A minibinder against a putative LRR receptor-like kinase from flowering cherry

The starting design is a helical minibinder of 91 residues. It lays its first helix across a largely hydrophobic patch of the target, while its second and third helices reach a neighboring strand and loops. The target is a putative LRR receptor-like serine/threonine-protein kinase from Prunus yedoensis var. nudiflora, possibly just one domain of it.

Target: MEFLGIVCGHQHKRVTVLDLQSRQLKGRLSPHIGNLSFVRTLHLQNNSFSSNIPQEIGHLFRLRKLDLGNSFFSGDIPVNISLCSSLEYLGLVGNNLSGKLPAEIGSLSMLQVLYARTI

Starting design: DEFRDFVAAVIFLLQTVKDPNPDELQRIFENNPELRAALQRFMARARGEGEEGSEERMRRFLRRLAELAAEEEELTEEAARRLLREAAREV

Predicted structure:
């Protein structure tokens, strides 16, 4: 300890919530989403995204709440979403996803709410 | 680093909000208090000024950032940091 008692944690101001719901966003959800490793809540519902859900979502190991509902996401639900081991809420309803949940989702022990369109 | 989170968020926003719209960017920052606070700290650090008038400067900053981003073909972290510094200098 060099500095007396200043060693205790300086509280860093983080961006832990990113709310982009209902913003008329279109097109591809950027794979750069995987660099938001500090985010715990990501609200992207009620937009017009039309690509696949990027596998990079799995880099968000602190993510607790993810809502992608009510857009036009297509393709499969990415297997890597199972890497979000702190996930408590996952909203996928109202999209064009394949409807097959990856078996790996069963490993998400913290998941309390799952809204998925299986049809 | 305090600004690492901010830079990553800005890159994500600029890549996700196609054809950067400064009015929409402003609304996003107004709706995201943590992100807005990070922007205000970034702008204050870049100019060394107090916080007076920061709301109007934030609007000008975001408008300039959107203009600069529209000219970029690829928004790398290096490019994003350059655009952020340039926008901060001009407001």
């Amino acid at each position: 300890m060099e500095f007396l008692g200043i060693v205790c944690g300086h509280q860093h101001k983080r961006v832990t919530v990113l709310d982009l719901q209902s913003r008329q966003l279109k097109g591809r959800l950027s794979p750069h989403i995987g660099n938001l490793s500090f985010v715990r809540t990501l609200h992207l519902q009620n937009n017009s995204f039309s690509s696949n859900i990027p596998q990079e979502i799995g880099h968000l190991f602190r993510l607790r709440k993810l809502d992608l509902g009510n857009s036009f996401f297509s393709g499969d639900i990415p297997v890597n979403i199972s890497l979000c081991s702190s996930l408590e809420y996952l909203g996928l309803v109202g999209n064009n996803l394949s409807g097959k949940l990856p078996a790996e989702i069963g490993s998400l022990s913290m998941l309390q709410v799952l809204y998925a369109r299986t049809i | 680093d305090e600004f690492r989170d901010f830079v990553a968020a800005v890159i994500f926003l600029l890549q996700t909000v196609k054809d950067p719209n400064p009015d929409e960017l402003q609304r996003i920052f107004e709706n995201n208090p943590e992100l807005r606070a990070a922007l205000q700290r970034f702008m204050a650090r870049a100019r060394g000024e107090g916080e007076e008038g920061s709301e109007e400067r934030m609007r000008r900053f975001l408008r300039r950032l959107a203009e600069l981003a529209a000219e970029e073909e690829e928004l790398t972290e290096e490019a994003a940091r350059r655009l952020l510094r340039e926008a901060a200098r001009e407001v």

On the binder's first helix, Phe12 sits among target Leu18, Leu29, Ser30, His32, Ile33 and Leu36. Further along, binder Asn32 and Glu34 hydrogen-bond to the target's backbone. Every structure and binding outcome here comes from prediction, with nothing measured. Each trial mutates the reference, the best design so far, and is compared with it.

Trial 1 is A9T + Q15E. Binder Ala9 grazes target Leu36, and Gln15 hydrogen-bonds to target Ser30. The pair is computed to be strongly unfavorable, and no reliable pose emerges. A branched threonine may fit poorly in the helix at position 9, but the two effects cannot be separated.

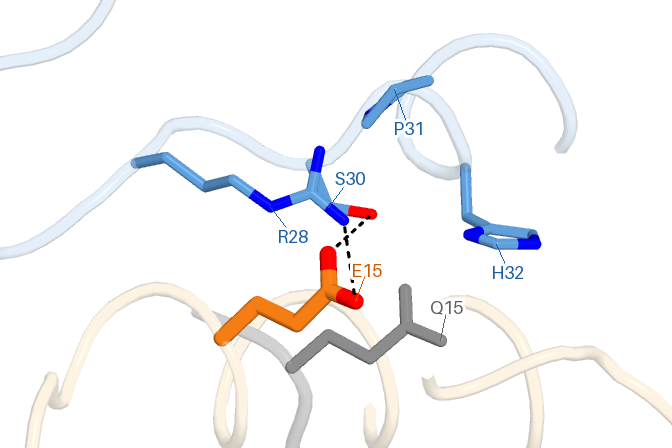
Q15E near target Arg28, Ser30 and His32, with the old side chain gray, the new one orange and target residues blue. These views use one predicted model apiece and draw its polar contacts as dashes; the text follows the consensus of the predictions, so the two can differ.

Trial 2 makes A8L + Q15E + A38S + A44R. Binder Ala8 rests against target Asn35, Gln15 bonds to target Ser30, and both other alanines stay clear of the target. The set is computed to be favorable and becomes the reference, carrying all four mutations forward. Leu8 now also reaches target Phe38, and Glu15 hydrogen-bonds to both Ser30 and His32. Ser38 skims target Lys13, while Arg44 finds no partner. Elsewhere, binder Asp5 gains a salt bridge to target Arg14, and binder Leu35 meets target Val15 and Leu18. Fuller hydrophobic coverage and added polar bonding probably help, though no single mutation can take the credit.

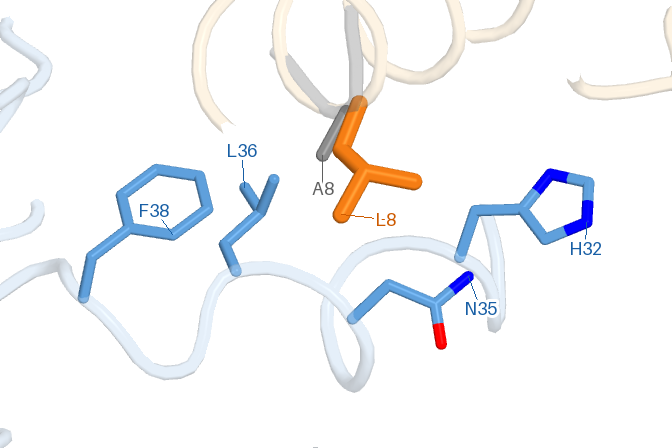
A8L beside target His32, Asn35, Leu36 and Phe38.

Trial 3 combines L13I + E24A + N32G + E34P. In the reference, Leu13 touches target Leu20, Glu24 forms a salt bridge with target Arg23, and Asn32 bonds to the backbone of target Asp19. Glu34 bonds to the backbone of target Thr16 and Val17 and to the Thr16 side chain. The result is computed to be very unfavorable. Ala24 and Gly32 lose their partners, while Ile13 only brushes Leu20 and Pro34 only brushes Val17. Stripping away the polar anchors is the likely cause, and new contacts from binder Ile28 and Asn31 to Arg23 do not compensate.

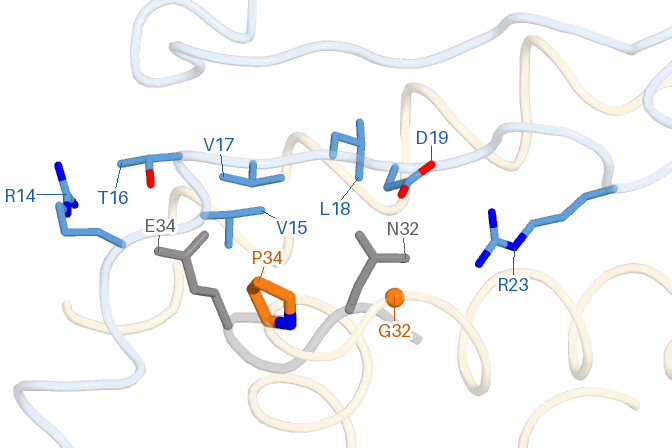
E34P and N32G along target Arg14 through Asp19.

In trial 4, R27Y + N32K replaces an arginine close to the like-charged target Arg23 and the asparagine that bonds to target Asp19. This is computed to be highly unfavorable, with no dependable placement of the binder. Lysine might seem suited to an aspartate, but the original bond is to backbone, which a short amide probably serves better. The tyrosine could also contribute.

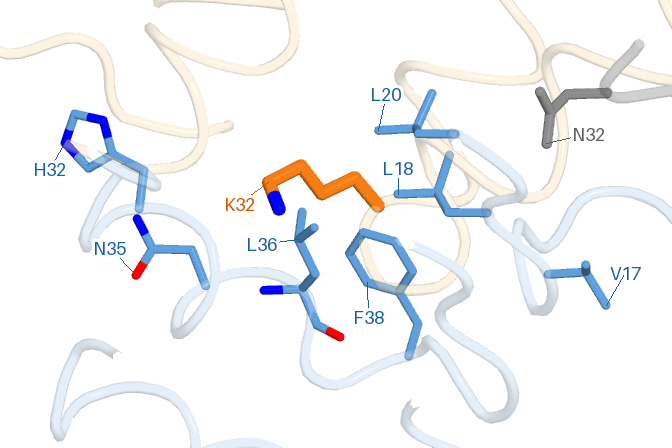
N32K overlaid on the reference pose, with target Val17, Leu18 and Leu20.

Trial 5, A9S + E34A, changes the alanine at the edge of target Leu36 and the glutamate bonded to target Thr16 and Val17. The pair is computed to be unfavorable. Ser9 lightly touches target Val15, Leu36 and Phe38, and binder Leu8 loses target Asn35. Ala34 keeps contact with Val15 but makes none of the hydrogen bonds, a plausible reason for the decline.

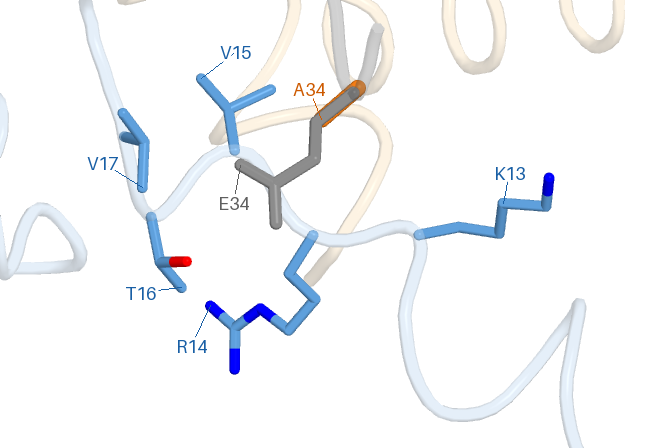
E34A next to target Val15, Thr16 and Val17.

Trial 6 brings D5V + E15Q + N31W + L35W. Binder Asp5 pairs with target Arg14 and touches Phe38, while Glu15 bonds to target Ser30 and His32. Asn31 skims target Arg23, and Leu35 covers target Val15 and Leu18. Together these are computed to be strongly unfavorable, and the binding position becomes uncertain. Valine cannot keep the salt bridge, and the tryptophans may be too bulky.

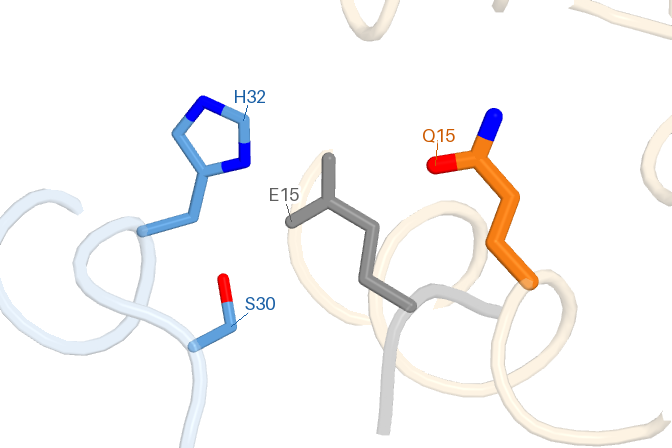
E15Q overlaid on the reference pose, by target Ser30 and His32.

Trial 7 is F12L + E15A + T16S + K18L. Phe12 fills the target's hydrophobic patch, Glu15 bonds to its Ser30 and His32, Thr16 leans on its Phe49, and Lys18 has no lasting partner. The combination is computed to be very unfavorable and yields no trustworthy complex. All three contacting side chains shrink, which probably leaves gaps as well as removing hydrogen bonds.

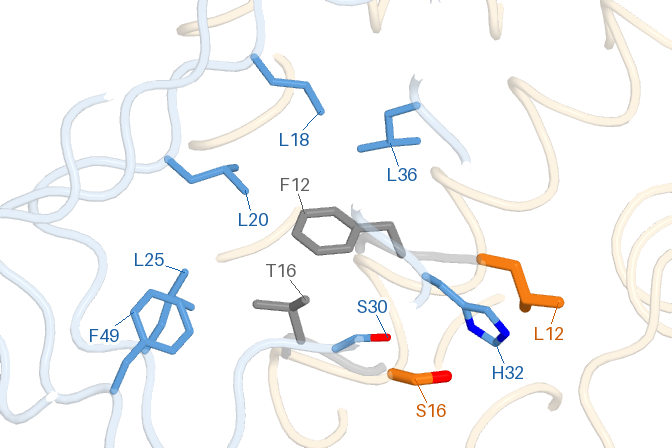
F12L and T16S overlaid on the reference pose, with target Leu18, Leu36 and Phe49.

With D5S + L13F + E15M + R41K, trial 8 alters the binder's partners for target Arg14, Leu20, Ser30 and His32, and the Lys13 backbone, respectively. The outcome is computed to be highly unfavorable, without a settled pose. Losing both carboxylates may matter, as may crowding Leu20 with a ring.

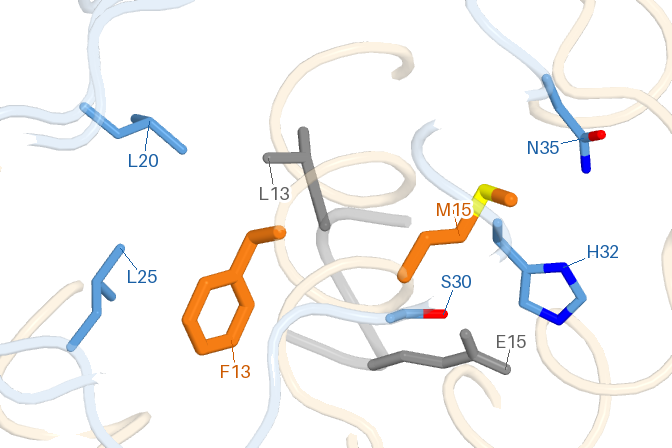
E15M and L13F near target Leu20, Ser30 and His32.

Trial 9 pairs F12N + R27K, replacing the ring amid the target's leucines and the arginine near target Arg23. It is computed to be strongly unfavorable, and the binder cannot be placed reliably. Lysine preserves the charge at position 27, so suspicion falls mainly on putting a small polar amide against a nonpolar surface.

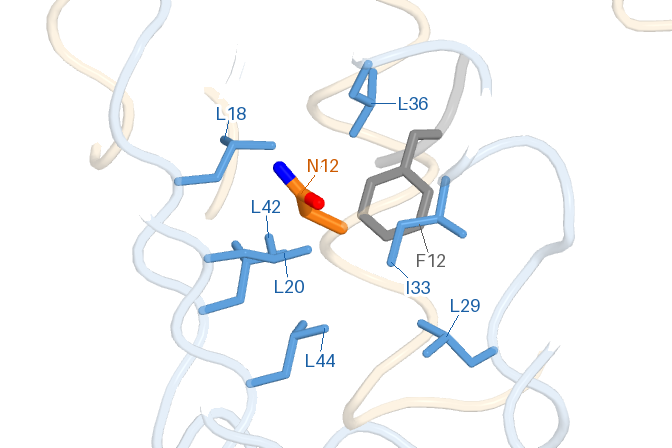
F12N overlaid on the reference pose, among target Leu18, Leu29, Ile33 and Leu36.

Trial 10 introduces L13E + E15R + S38A + R41H. Leu13 lies against target Leu20, Glu15 bonds to target Ser30 and His32, Ser38 brushes target Lys13, and Arg41 bonds to that lysine's backbone. These changes are computed to be very unfavorable, leaving the pose in doubt. A charge beside Leu20 and a reversed charge at position 15 are both plausible liabilities.

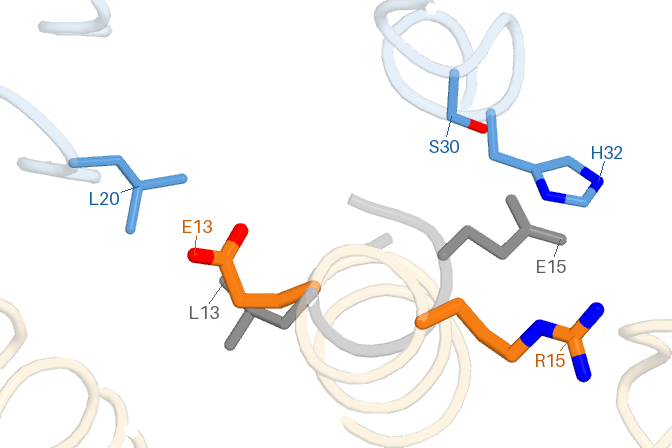
E15R and L13E overlaid on the reference pose, by target Leu20, Ser30 and His32.

In trial 11, N31D + R63D, the asparagine only skims target Arg23 and the arginine lies away from the interface. The pair is computed to be highly unfavorable. Asp31 grazes target Leu4 instead, and binder Leu35 loses target Leu18. These modest contact changes do not explain so large a drop.

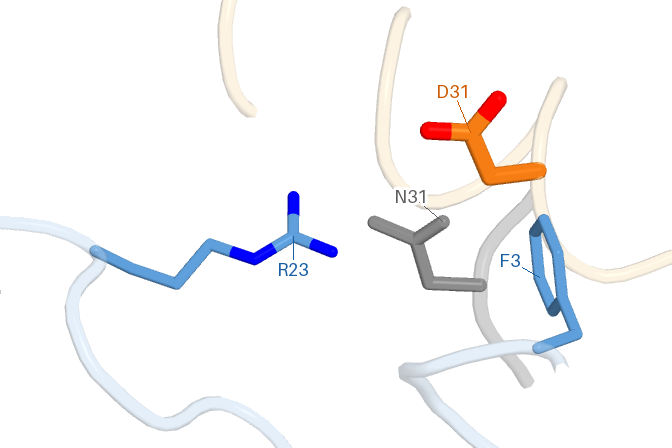
N31D with target Phe3 and Arg23.

Trial 12, E15G + N32D, changes the residues bonded to target Ser30 and His32 and to the backbone of target Asp19. It is computed to be strongly unfavorable, and no credible pose results. Glycine offers no side chain and tends to weaken helices, while the new aspartate may repel Asp19.

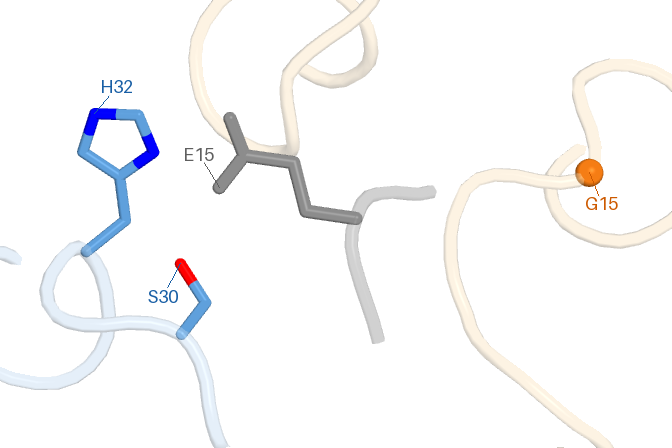
E15G overlaid on the reference pose, near target Ser30 and His32.

Trial 13 applies L8F + F12Y + E15F + L35A. Leu8 touches target Asn35 and Phe38, Phe12 occupies the hydrophobic patch, Glu15 bonds to target Ser30 and His32, and Leu35 covers target Val15 and Leu18. The set is computed to be very unfavorable, with no dependable complex. Extra rings may crowd the first helix, the tyrosine hydroxyl may lack a partner, and alanine covers less than leucine.

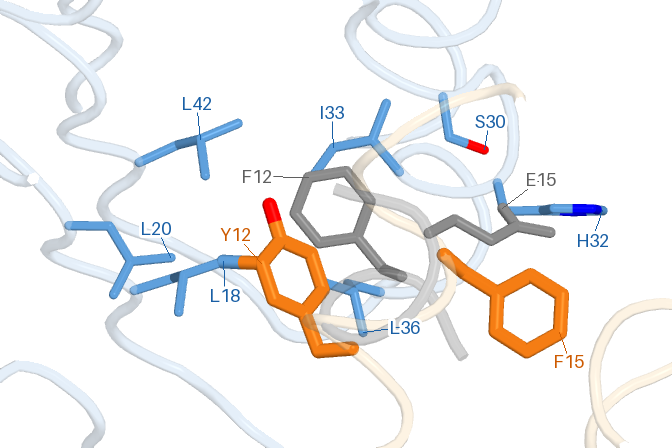
F12Y and E15F with target Leu18, Ser30, His32, Ile33 and Leu36.

Trial 14 consists of D5E + T16R + I28V + S38A, at residues that meet target Arg14 and Phe38, Phe49, Leu20 and Lys13, respectively. The change is computed to be highly unfavorable, and the binder's placement is unresolved. Three substitutions are mild, so the likeliest problem is a long, charged arginine beside Phe49 and near target Arg28.

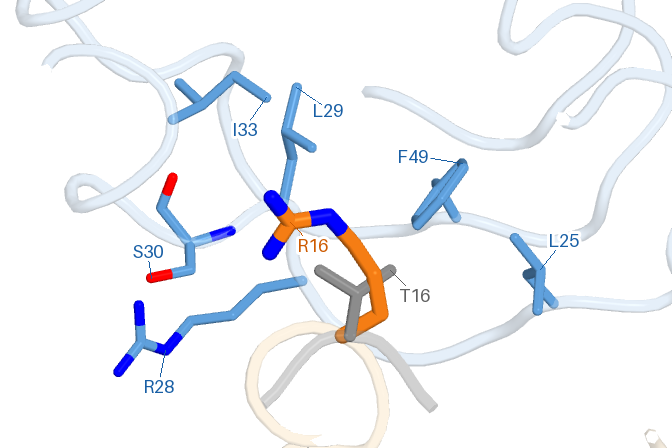
T16R among target Leu25, Arg28 and Phe49.

Trial 15 is E15Q + M43L. Glu15 bonds to target Ser30 and His32, whereas Met43 makes no persistent target contact. The pair is computed to be strongly unfavorable. Gln15 retains the hydrogen bonds and binder Asn32 gains target Leu18, but binder Leu35 loses Val15 and Leu18. The charge at position 15 may matter, or Leu43 may shift the third helix.

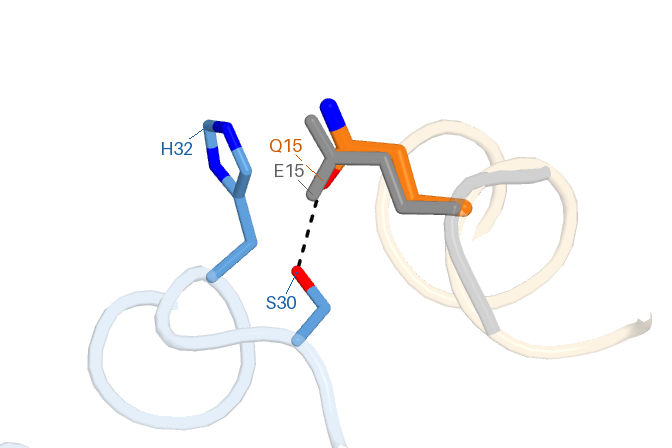
E15Q beside target Ser30 and His32.

Trial 16 makes I11T + P20Q. Ile11 rests on target His32, and Pro20, in a binder loop, has no stable partner. The pair is computed to be favorable, and both mutations enter the reference. Thr11 only brushes His32, but Gln20 and binder Thr16 now reach target Leu25, and Glu15 settles against target Ser30. Replacing proline may let the loop lie closer to the target, although the threonine could share the credit.

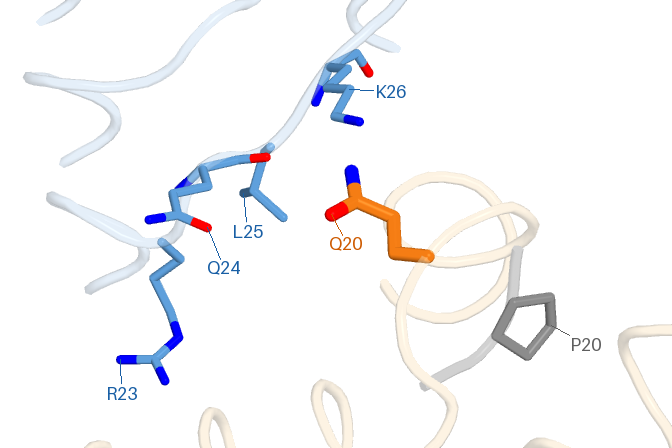
P20Q near target Arg23, Gln24, Leu25 and Lys26, with the previous binder overlaid on the new pose.

The best design overall is that of trial 16, carrying A8L + I11T + Q15E + P20Q + A38S + A44R. It is predicted to bind better than the start, with a confidently modelled interface in which Glu15 also forms a salt bridge to target Arg28.

Final design: DEFRDFVLAVTFLLETVKDQNPDELQRIFENNPELRASLQRFMRRARGEGEEGSEERMRRFLRRLAELAAEEEELTEEAARRLLREAAREV

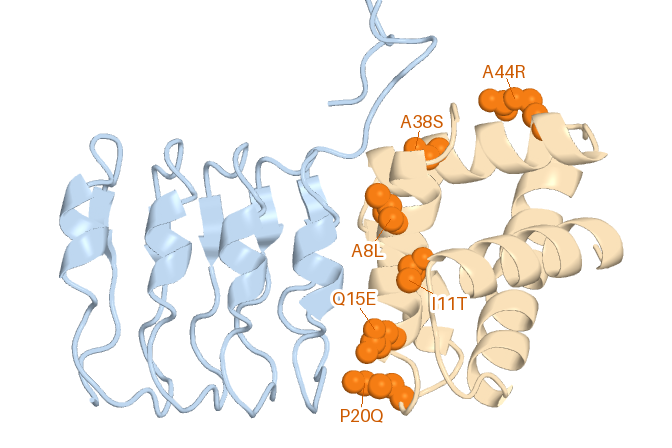
The final complex, with the target pale blue, the binder pale orange and side chains that differ from the start as orange spheres.

For this target, the predictions favor a nonpolar center with polar anchors around it. Binder Phe12 fills the patch around target Leu18, Ile33 and Leu36, supported by leucines at 8, 13 and 35 and by Ile28. A compact Thr16 and Gln20 cover target Leu25. At the rim, the favored design sets acidic Asp5, Glu15 and Glu24 against target Arg14, Arg28 and Arg23, and uses Asn32, Glu34 and Arg41 to hydrogen-bond to target backbone.

The predictions disfavor variants that replace Phe12, put charge at positions 13 or 16, give up Glu15, or change Asn32 or Glu34. Because every trial changes several residues, these preferences are inferences from combinations.